The starting design is a 71-residue minibinder with three helices, the first two lying against a helical surface of heat shock protein 70 from Protostomia.

Target sequence, possibly a single domain: MLSEAEKYKDEDKRQQERVSARNQLENYVFSVKQAVDAAGEKLSSNDKDTVLNVCNSTLKWIDNNSLADKEEFEDKLKEIQKVSSSVMAKLHSQGGPTSSNGHQGGPTVEEVD

Starting binder: SPSLLRAIANLFLLMVPVFDDVDELEETADIYEGVLEDGAKSDDEDERKEAKRLLKILEKARDEIVEELNQ

This is the structural model for those sequences.
């Protein structure tokens, strides 16, 4: 009877999945930083700060949650992706200042008109 | 720059294995493909070439995952 060996194999697989998910989250964070650097002046300082703050907060979370499960790392990845994608969307709107403004524009009274 | 376009594509490609909702996947893909489409219209030949190459990669990945998720 080898139930002990089966438990070890299952635990090893779970550990491999955890390490892989953690690496994927770390790779994503670094790729976001690379995108911010490559974007340069196309992103406002506020937008860069928003994304970089989430990146740094995520790295701290990883340090504090090194034993998190695969699903927890993947959920964290989805959270940071929502922030990064909303900021990167502003690179596409460079021809439409009223639809996406890197500066928090004036009061609402001004805009619409 | 071609390097910005590659970084943008990589952000989407890294998320592909994690998406579990077709609507969220397509919304995200639209964002990154929009940036690449601007590159495909660039005055810079290197940017146009890279953008068109990356768009094909993203569109293929998007279609494959959408098909998988709809099963």
């Amino acid at each position: 009877m080898l139930s002990e060996a089966e438990k070890y194999k299952d635990e090893d697989k779970r550990q491999q999945e955890r390490v892989s998910a953690r690496n994927q989250l770390e790779n994503y964070v670094f790729s976001v930083k690379q995108a911010v650097d490559a974007a340069g002046e196309k992103l406002s300082s506020n937008d860069k700060d928003t994304v970089l703050n989430v990146c740094n907060s995520t790295l701290k979370w990883i340090d504090n949650n090194s034993l998190a499960d695969k699903e927890e790392f993947e959920d964290k990845l989805k959270e940071i992706q929502k922030v990064s994608s909303s900021v990167m969307a502003k690179l596409h709107s460079q021809g439409g200042p009223t639809s996406s403004n890197g500066h928090q524009g004036g009061p609402t009274v001004e805009e619409v008109d | 720059s071609p390097s910005l376009l590659r970084a943008i594509a990589n952000l989407f490609l890294l998320m592909v294995p994690v998406f579990d909702d077709v609507d969220e996947l397509e919304e995200t893909a639209d964002i990154y493909e929009g940036v690449l489409e601007d590159g495909a219209k660039s005055d810079d030949e290197d940017e146009r070439k890279e953008a068109k190459r990356l768009l094909k990669i993203l569109e293929k990945a998007r279609d494959e995952i959408v098909e998988e998720l709809n099963q």

On binder helix 1, Leu11 nestles among target Tyr28, Ser31, Val32 and Met88, with Ile8, Leu14, Met15 and Val18 extending the nonpolar stripe. Binder Asp20, in a loop, forms a salt bridge with target Lys78, while Gly34, Val35 and Asp38 of helix 2 gather around target His92.

All structures and binding outcomes here are computational estimates, and none has been measured. Each variant edits the best binder so far, called the reference.

## Variant 1

What happens when helix 2 takes both p.Glu24Arg and p.Gly34Glu?

Result: The pair is predicted to impair binding. Binder Arg24 hydrogen-bonds to target Gln81 and the Lys78 backbone, where glutamate made only glancing contact. Binder Glu34, however, rests against target His92 without glycine's backbone hydrogen bond. That loss may outweigh the gains, though neither edit is isolated.

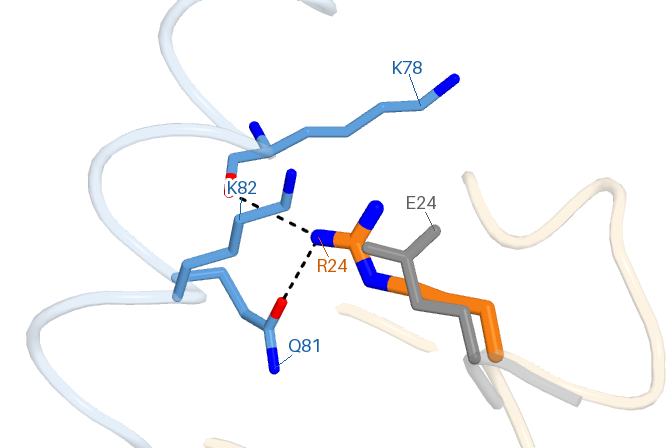
The p.Glu24Arg edit, with the old side chain gray, the new one orange, and target Lys78, Gln81 and Lys82 blue. These views use one predicted model apiece and draw its polar contacts as dashes; a bond that most other predictions lack is treated as absent in the text.

## Variant 2

Does reversing a charge on helix 3 with p.Glu64Arg matter?

Result: Predicted binding is about the same, and the reference stays. Neither side chain makes steady contact with the target.

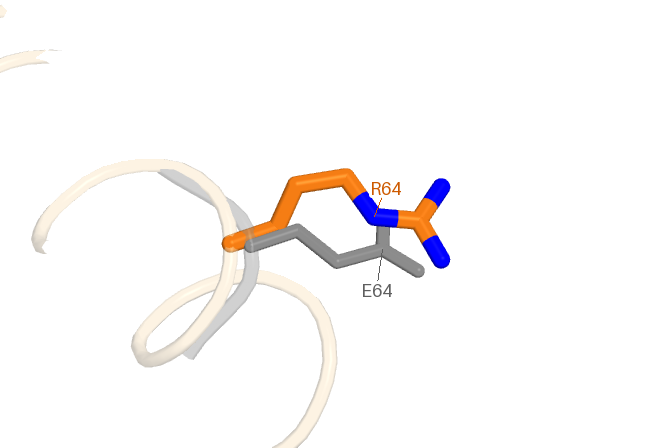
The p.Glu64Arg edit, with no target residue near enough to draw.

## Variant 3

How does p.Leu11Ile, a change of shape within helix 1, fare?

Result: The calculation disfavors it. Binder Ile11 still meets target Tyr28, Ser31 and Val32 but no longer reaches Met88, and helix 2 contacts shift too. Isoleucine branches closer to the backbone than leucine, which may fit less well in this version of the binder.

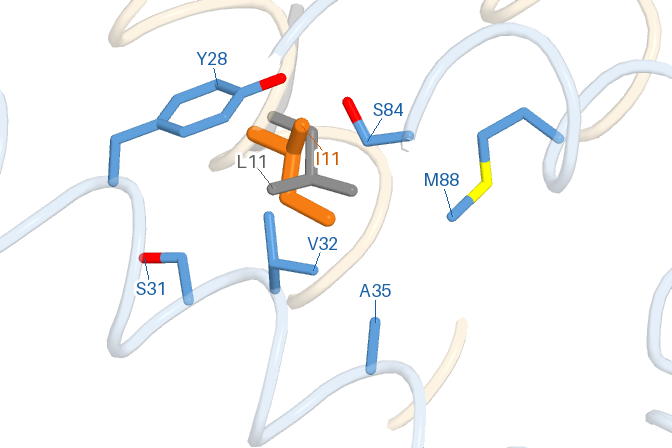
The p.Leu11Ile edit among target Tyr28, Ser31, Val32 and Met88.

## Variant 4

What follows from combining p.Ile8Leu and p.Leu14Phe on helix 1?

Result: The pair is predicted to be tolerated, without displacing the reference. Binder Leu8 keeps the contacts with target Met88 and Leu91. The larger Phe14 reaches target Leu77, but hydrogen bonds from its backbone to target Gln24 and from binder Asn10 to target Ser31 disappear. Gains and losses may cancel.

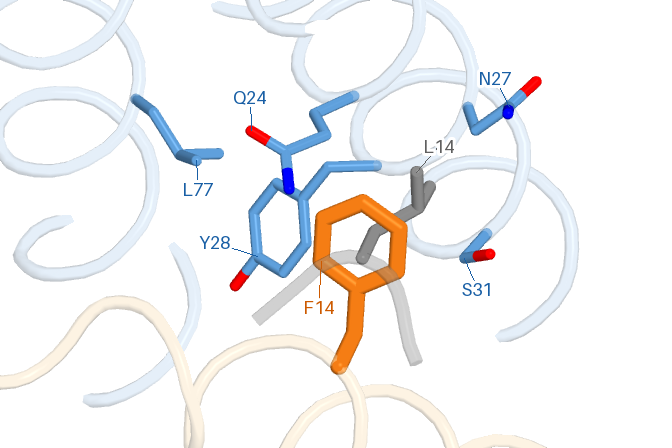
The p.Leu14Phe edit beside target Gln24, Asn27, Tyr28 and Leu77.

## Variant 5

What does one extra carbon on helix 2, through p.Val35Ile, do?

Result: The modelled interface improves, and this variant becomes the reference. Binder Ile35 retains valine's contacts with target Leu91 and His92 and adds Met88. Nearby, binder Tyr32 gives up target Met88 and gains a hydrogen bond to Ser85. The longer side chain plausibly fills this nonpolar patch better, at least in these surroundings.

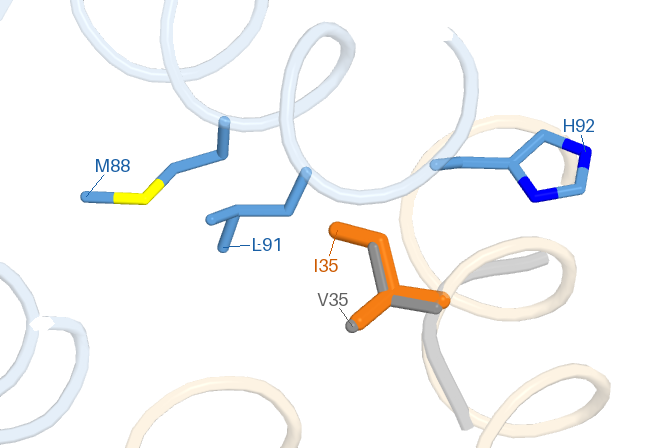
The p.Val35Ile edit facing target Met88, Leu91 and His92.

## Variant 6

Where does pairing p.Asn10Arg with p.Leu11Ile on helix 1 lead?

Result: The pair is predicted to improve binding, and both edits join Ile35 in the reference. Binder Asn10 hydrogen-bonds to target Ser31, whereas the longer Arg10 lies along that serine and bonds to target Gln34. Binder Ile11 loses target Ala35 and Met88. Since p.Leu11Ile alone is disfavored in the starting design, arginine seems the likelier contributor, but this variant cannot separate them.

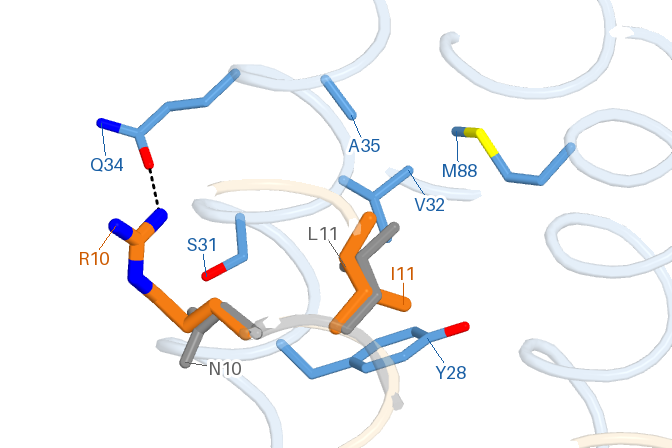
The p.Asn10Arg and p.Leu11Ile edits near target Tyr28, Ser31, Gln34 and Met88, with the old binder laid onto the new pose.

## Variant 7

Does lengthening a side chain late in helix 1 with p.Val18Leu make a difference?

Result: The calculation is indifferent, so Val18 stays. Both side chains lie against target Glu74, Leu77 and Lys78, and the added length finds no new partner.

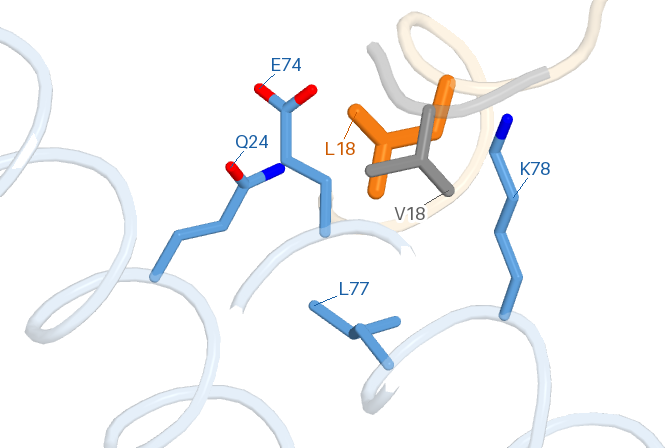
The p.Val18Leu edit beside target Glu74, Leu77 and Lys78.

## Variant 8

How does p.Glu64Arg behave in the present reference?

Result: Again the modelled interface is essentially unchanged, and the edit is left behind. This helix 3 position still has no steady target partner with either charge.

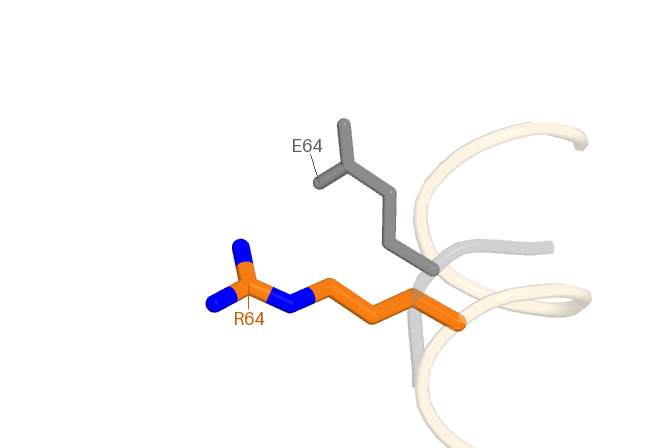
The p.Glu64Arg edit, with no target residue within drawing distance.

## Variant 9

What comes of placing longer, charged side chains on helix 2 with p.Thr28Glu and p.Asp38Arg?

Result: The modelled interface deteriorates. Binder Glu28 hydrogen-bonds to target Gln81 and Ser85, which threonine only grazes. But binder Arg38 trades aspartate's hydrogen bond to target His92 for contact with Gly95 and Pro97, and binder Gly34 and Tyr32 lose their hydrogen bonds to the target. Disruption around target His92 may be responsible, though the edits come together.

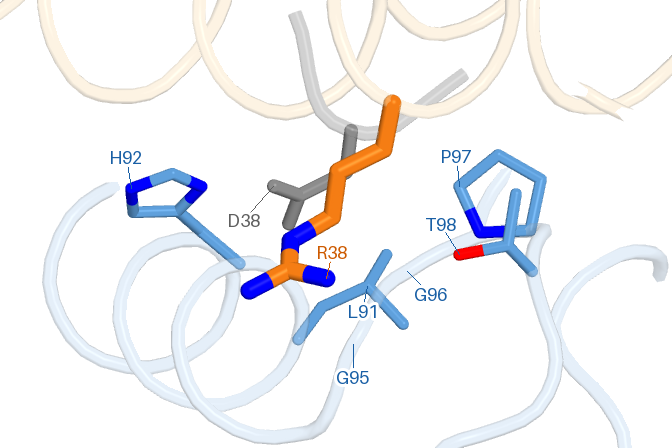
The p.Asp38Arg edit near target His92, Gly95 and Pro97.

## Variant 10

What if p.Val18Leu is joined by p.Glu59Arg on helix 3?

Result: Predicted binding holds level, and the reference stands. Binder Leu18 meets target Glu74, Leu77 and Lys78 just as valine does, while neither residue at binder position 59 steadily engages the target.

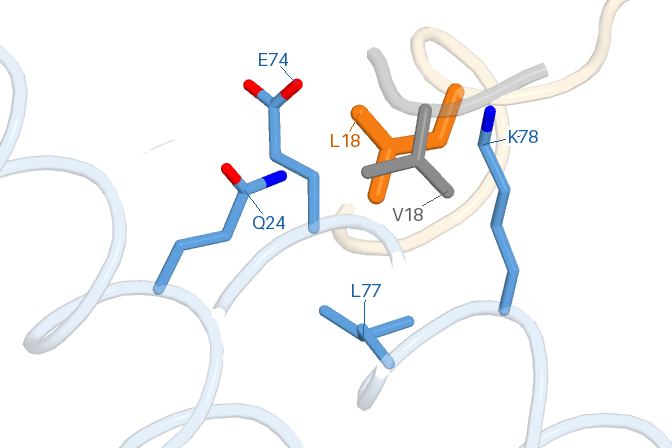
The p.Val18Leu edit with target Gln24, Glu74, Leu77 and Lys78.

## Variant 11

How does the interface respond to p.Val18Asn on helix 1 with p.Asp38His on helix 2?

Result: The combination is predicted to be severely damaging. Polar Asn18 keeps target Leu77 but loses Glu74 and Lys78, whose carbon stems probably prefer a nonpolar neighbour. Binder His38 touches target Gly95, and the hydrogen bonds from binder positions 34 and 38 to target His92 vanish. With separate patches disturbed, neither edit can take the blame alone.

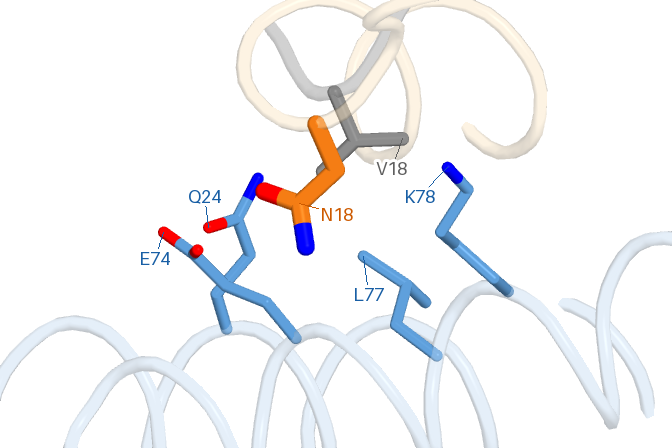
The p.Val18Asn edit beside target Glu74, Leu77 and Lys78.

## Variant 12

What does a large aromatic ring on helix 1, from p.Ile8Trp, bring?

Result: The calculation strongly disfavors it. Binder Trp8 touches target Ala35 and Leu91 as well as isoleucine's partner, Met88. Yet binder Ala7 and Arg10 both lose target Gln34. The ring may be too bulky here, displacing its neighbours even as it gains contacts of its own.

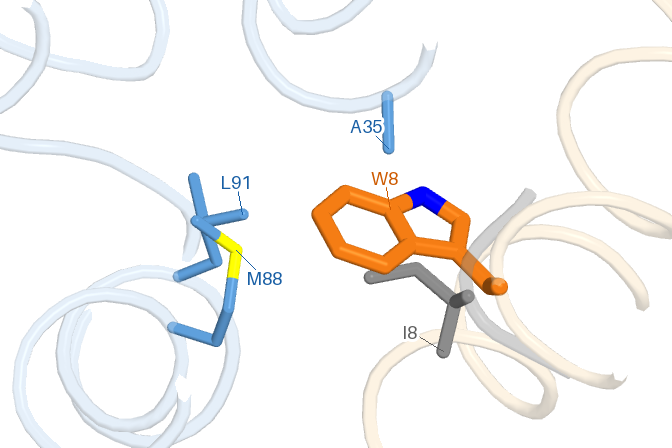
The p.Ile8Trp edit among target Ala35, Met88 and Leu91.

## Variant 13

Does p.Val18Ile, which adds a carbon but keeps valine's branching, shift the balance?

Result: The edit is predicted to be neutral and is not kept. Binder Ile18 has the same target partners, Glu74, Leu77 and Lys78, suggesting that this patch accepts several aliphatic shapes.

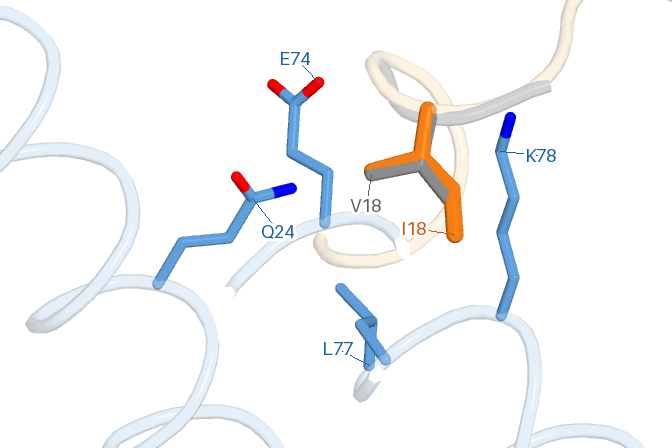
The p.Val18Ile edit facing target Glu74, Leu77 and Lys78.

## Variant 14

What happens when p.Arg10Asn restores the original residue while Ile11 remains?

Result: The reversal is predicted to impair binding. Binder Asn10 only brushes target Ser31 and lacks arginine's hydrogen bond to target Gln34. This isolates a contribution from Arg10 in the reference, probably owed to its reach.

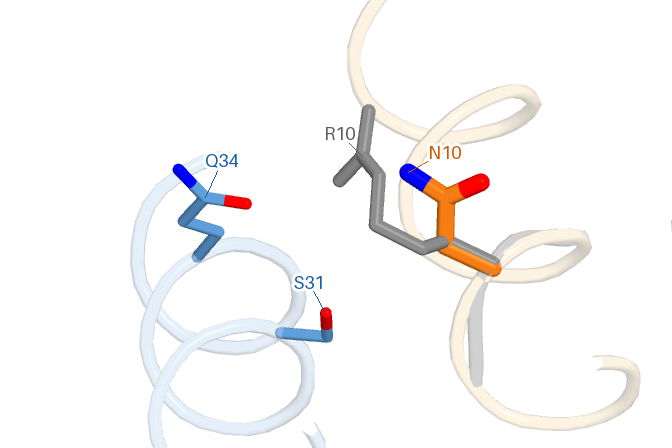
The p.Arg10Asn edit beside target Ser31 and Gln34.

## Variant 15

How do p.Ala7Gln on helix 1 and p.Lys41Pro on helix 2 fare together?

Result: They are disfavored by the calculation. Binder Gln7 keeps alanine's contacts with target Gln34 and Ala35 and hydrogen-bonds to Gln34, while binder Arg10 loses its own bond there, suggesting competition. Binder position 41 has no steady target contact either way, but proline could distort its helix. Either edit might carry the cost.

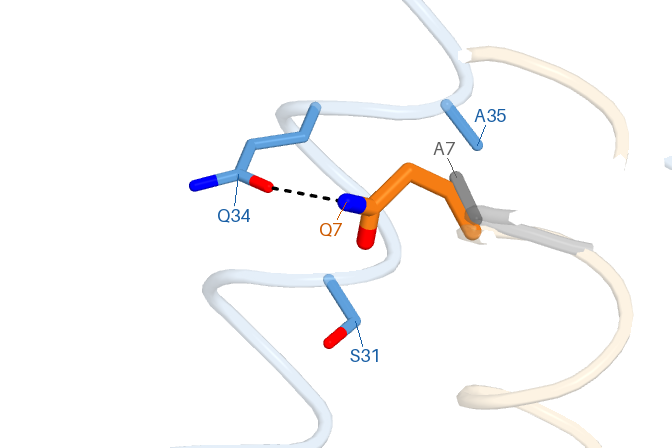
The p.Ala7Gln edit near target Ser31, Gln34 and Ala35.

## Variant 16

What about a small polar residue at that helix 2 position, with p.Lys41Ser alone?

Result: It is predicted to be tolerated, and the reference remains. Neither lysine nor serine steadily contacts the target. Binder Ile8 loses its contact with target Met88, at no evident cost.

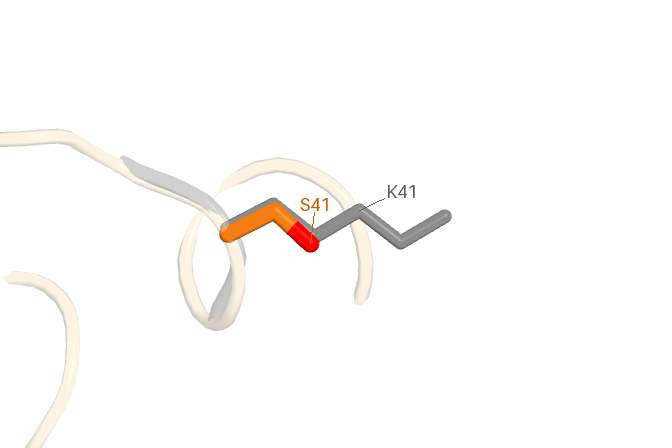
The p.Lys41Ser edit, with the old binder laid onto the new pose and no target residue near enough to draw.

## Variant 17

Does exchanging one positive side chain for another on helix 3, with p.Lys56Arg, register?

Result: Predicted binding scarcely moves, so Lys56 stays. Neither side chain has a steady target partner, and some added contact between binder Asp38 and target His92 brings no clear benefit.

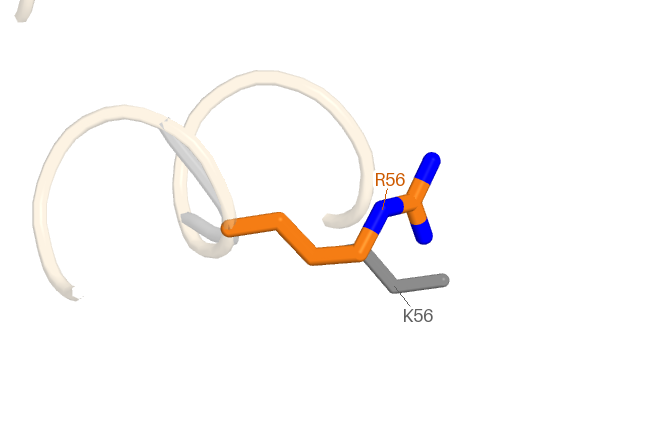
The p.Lys56Arg edit, with the old binder overlaid on the new pose and no target residue within drawing distance.

## Variant 18

What if binder helices 1 and 2 trade residues through p.Val18Ile and p.Ile35Val?

Result: The calculation finds little difference, and the reference is retained. Binder Ile18 keeps target Glu74, Leu77 and Lys78, while binder Val35 keeps target Leu91 and His92 but loses Met88. The contacts do not explain why undoing an earlier gain costs so little, and the value of Ile35 may depend on the other edits present.

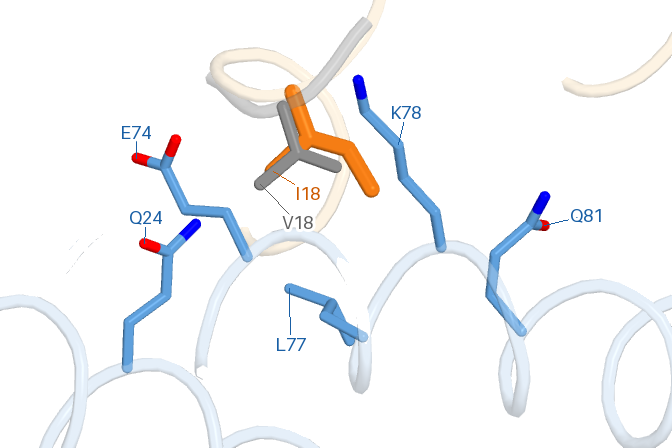
The p.Val18Ile edit among target Glu74, Leu77, Lys78 and Gln81.

## The final design

The best design is variant 6, carrying p.Asn10Arg, p.Leu11Ile and p.Val35Ile. It is predicted to bind far better than the starting design, and its interface is modelled with confidence.

Final binder: SPSLLRAIARIFLLMVPVFDDVDELEETADIYEGILEDGAKSDDEDERKEAKRLLKILEKARDEIVEELNQ

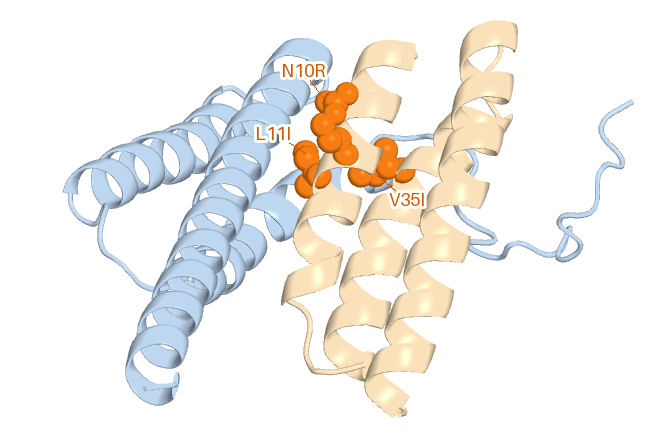
The whole final complex, with the target pale blue, the binder pale orange, and side chains that differ from the start as orange spheres.

## What this target wants

The predictions favor a largely nonpolar face on binder helix 1, formed by Leu4, Ala7, Ile8, Ile11, Leu14, Met15 and Val18. Moderate size suits it: position 18 accepts valine, leucine or isoleucine, and position 8 tolerates leucine alongside Phe14 but fares very poorly with tryptophan. Ile11 is carried in the best design without ever showing a benefit alone. At the edge of this face, binder position 10 does better with arginine, which reaches target Gln34, than with asparagine.

On helix 2, the calculation favors a branched nonpolar residue at position 35 against target Leu91 and His92, with isoleucine's extra reach to Met88 helpful in at least one setting. The favored design also keeps hydrogen bonds from binder Asp38 and the Gly34 backbone to target His92, and from binder Tyr32 to target Ser85. The salt bridge from binder Asp20 to target Lys78 persists, though no edit tests it.

Every variant replacing binder Gly34 or Asp38 is disfavored, as are those bringing in Asn18, Gln7 or Pro41, although each includes a second edit. The helix 3 edits make no appreciable difference. Overall, the predictions favor keeping the nonpolar face moderate in size and avoiding edits that gain local contacts at the expense of the existing hydrogen bonds to target Gln34 and His92.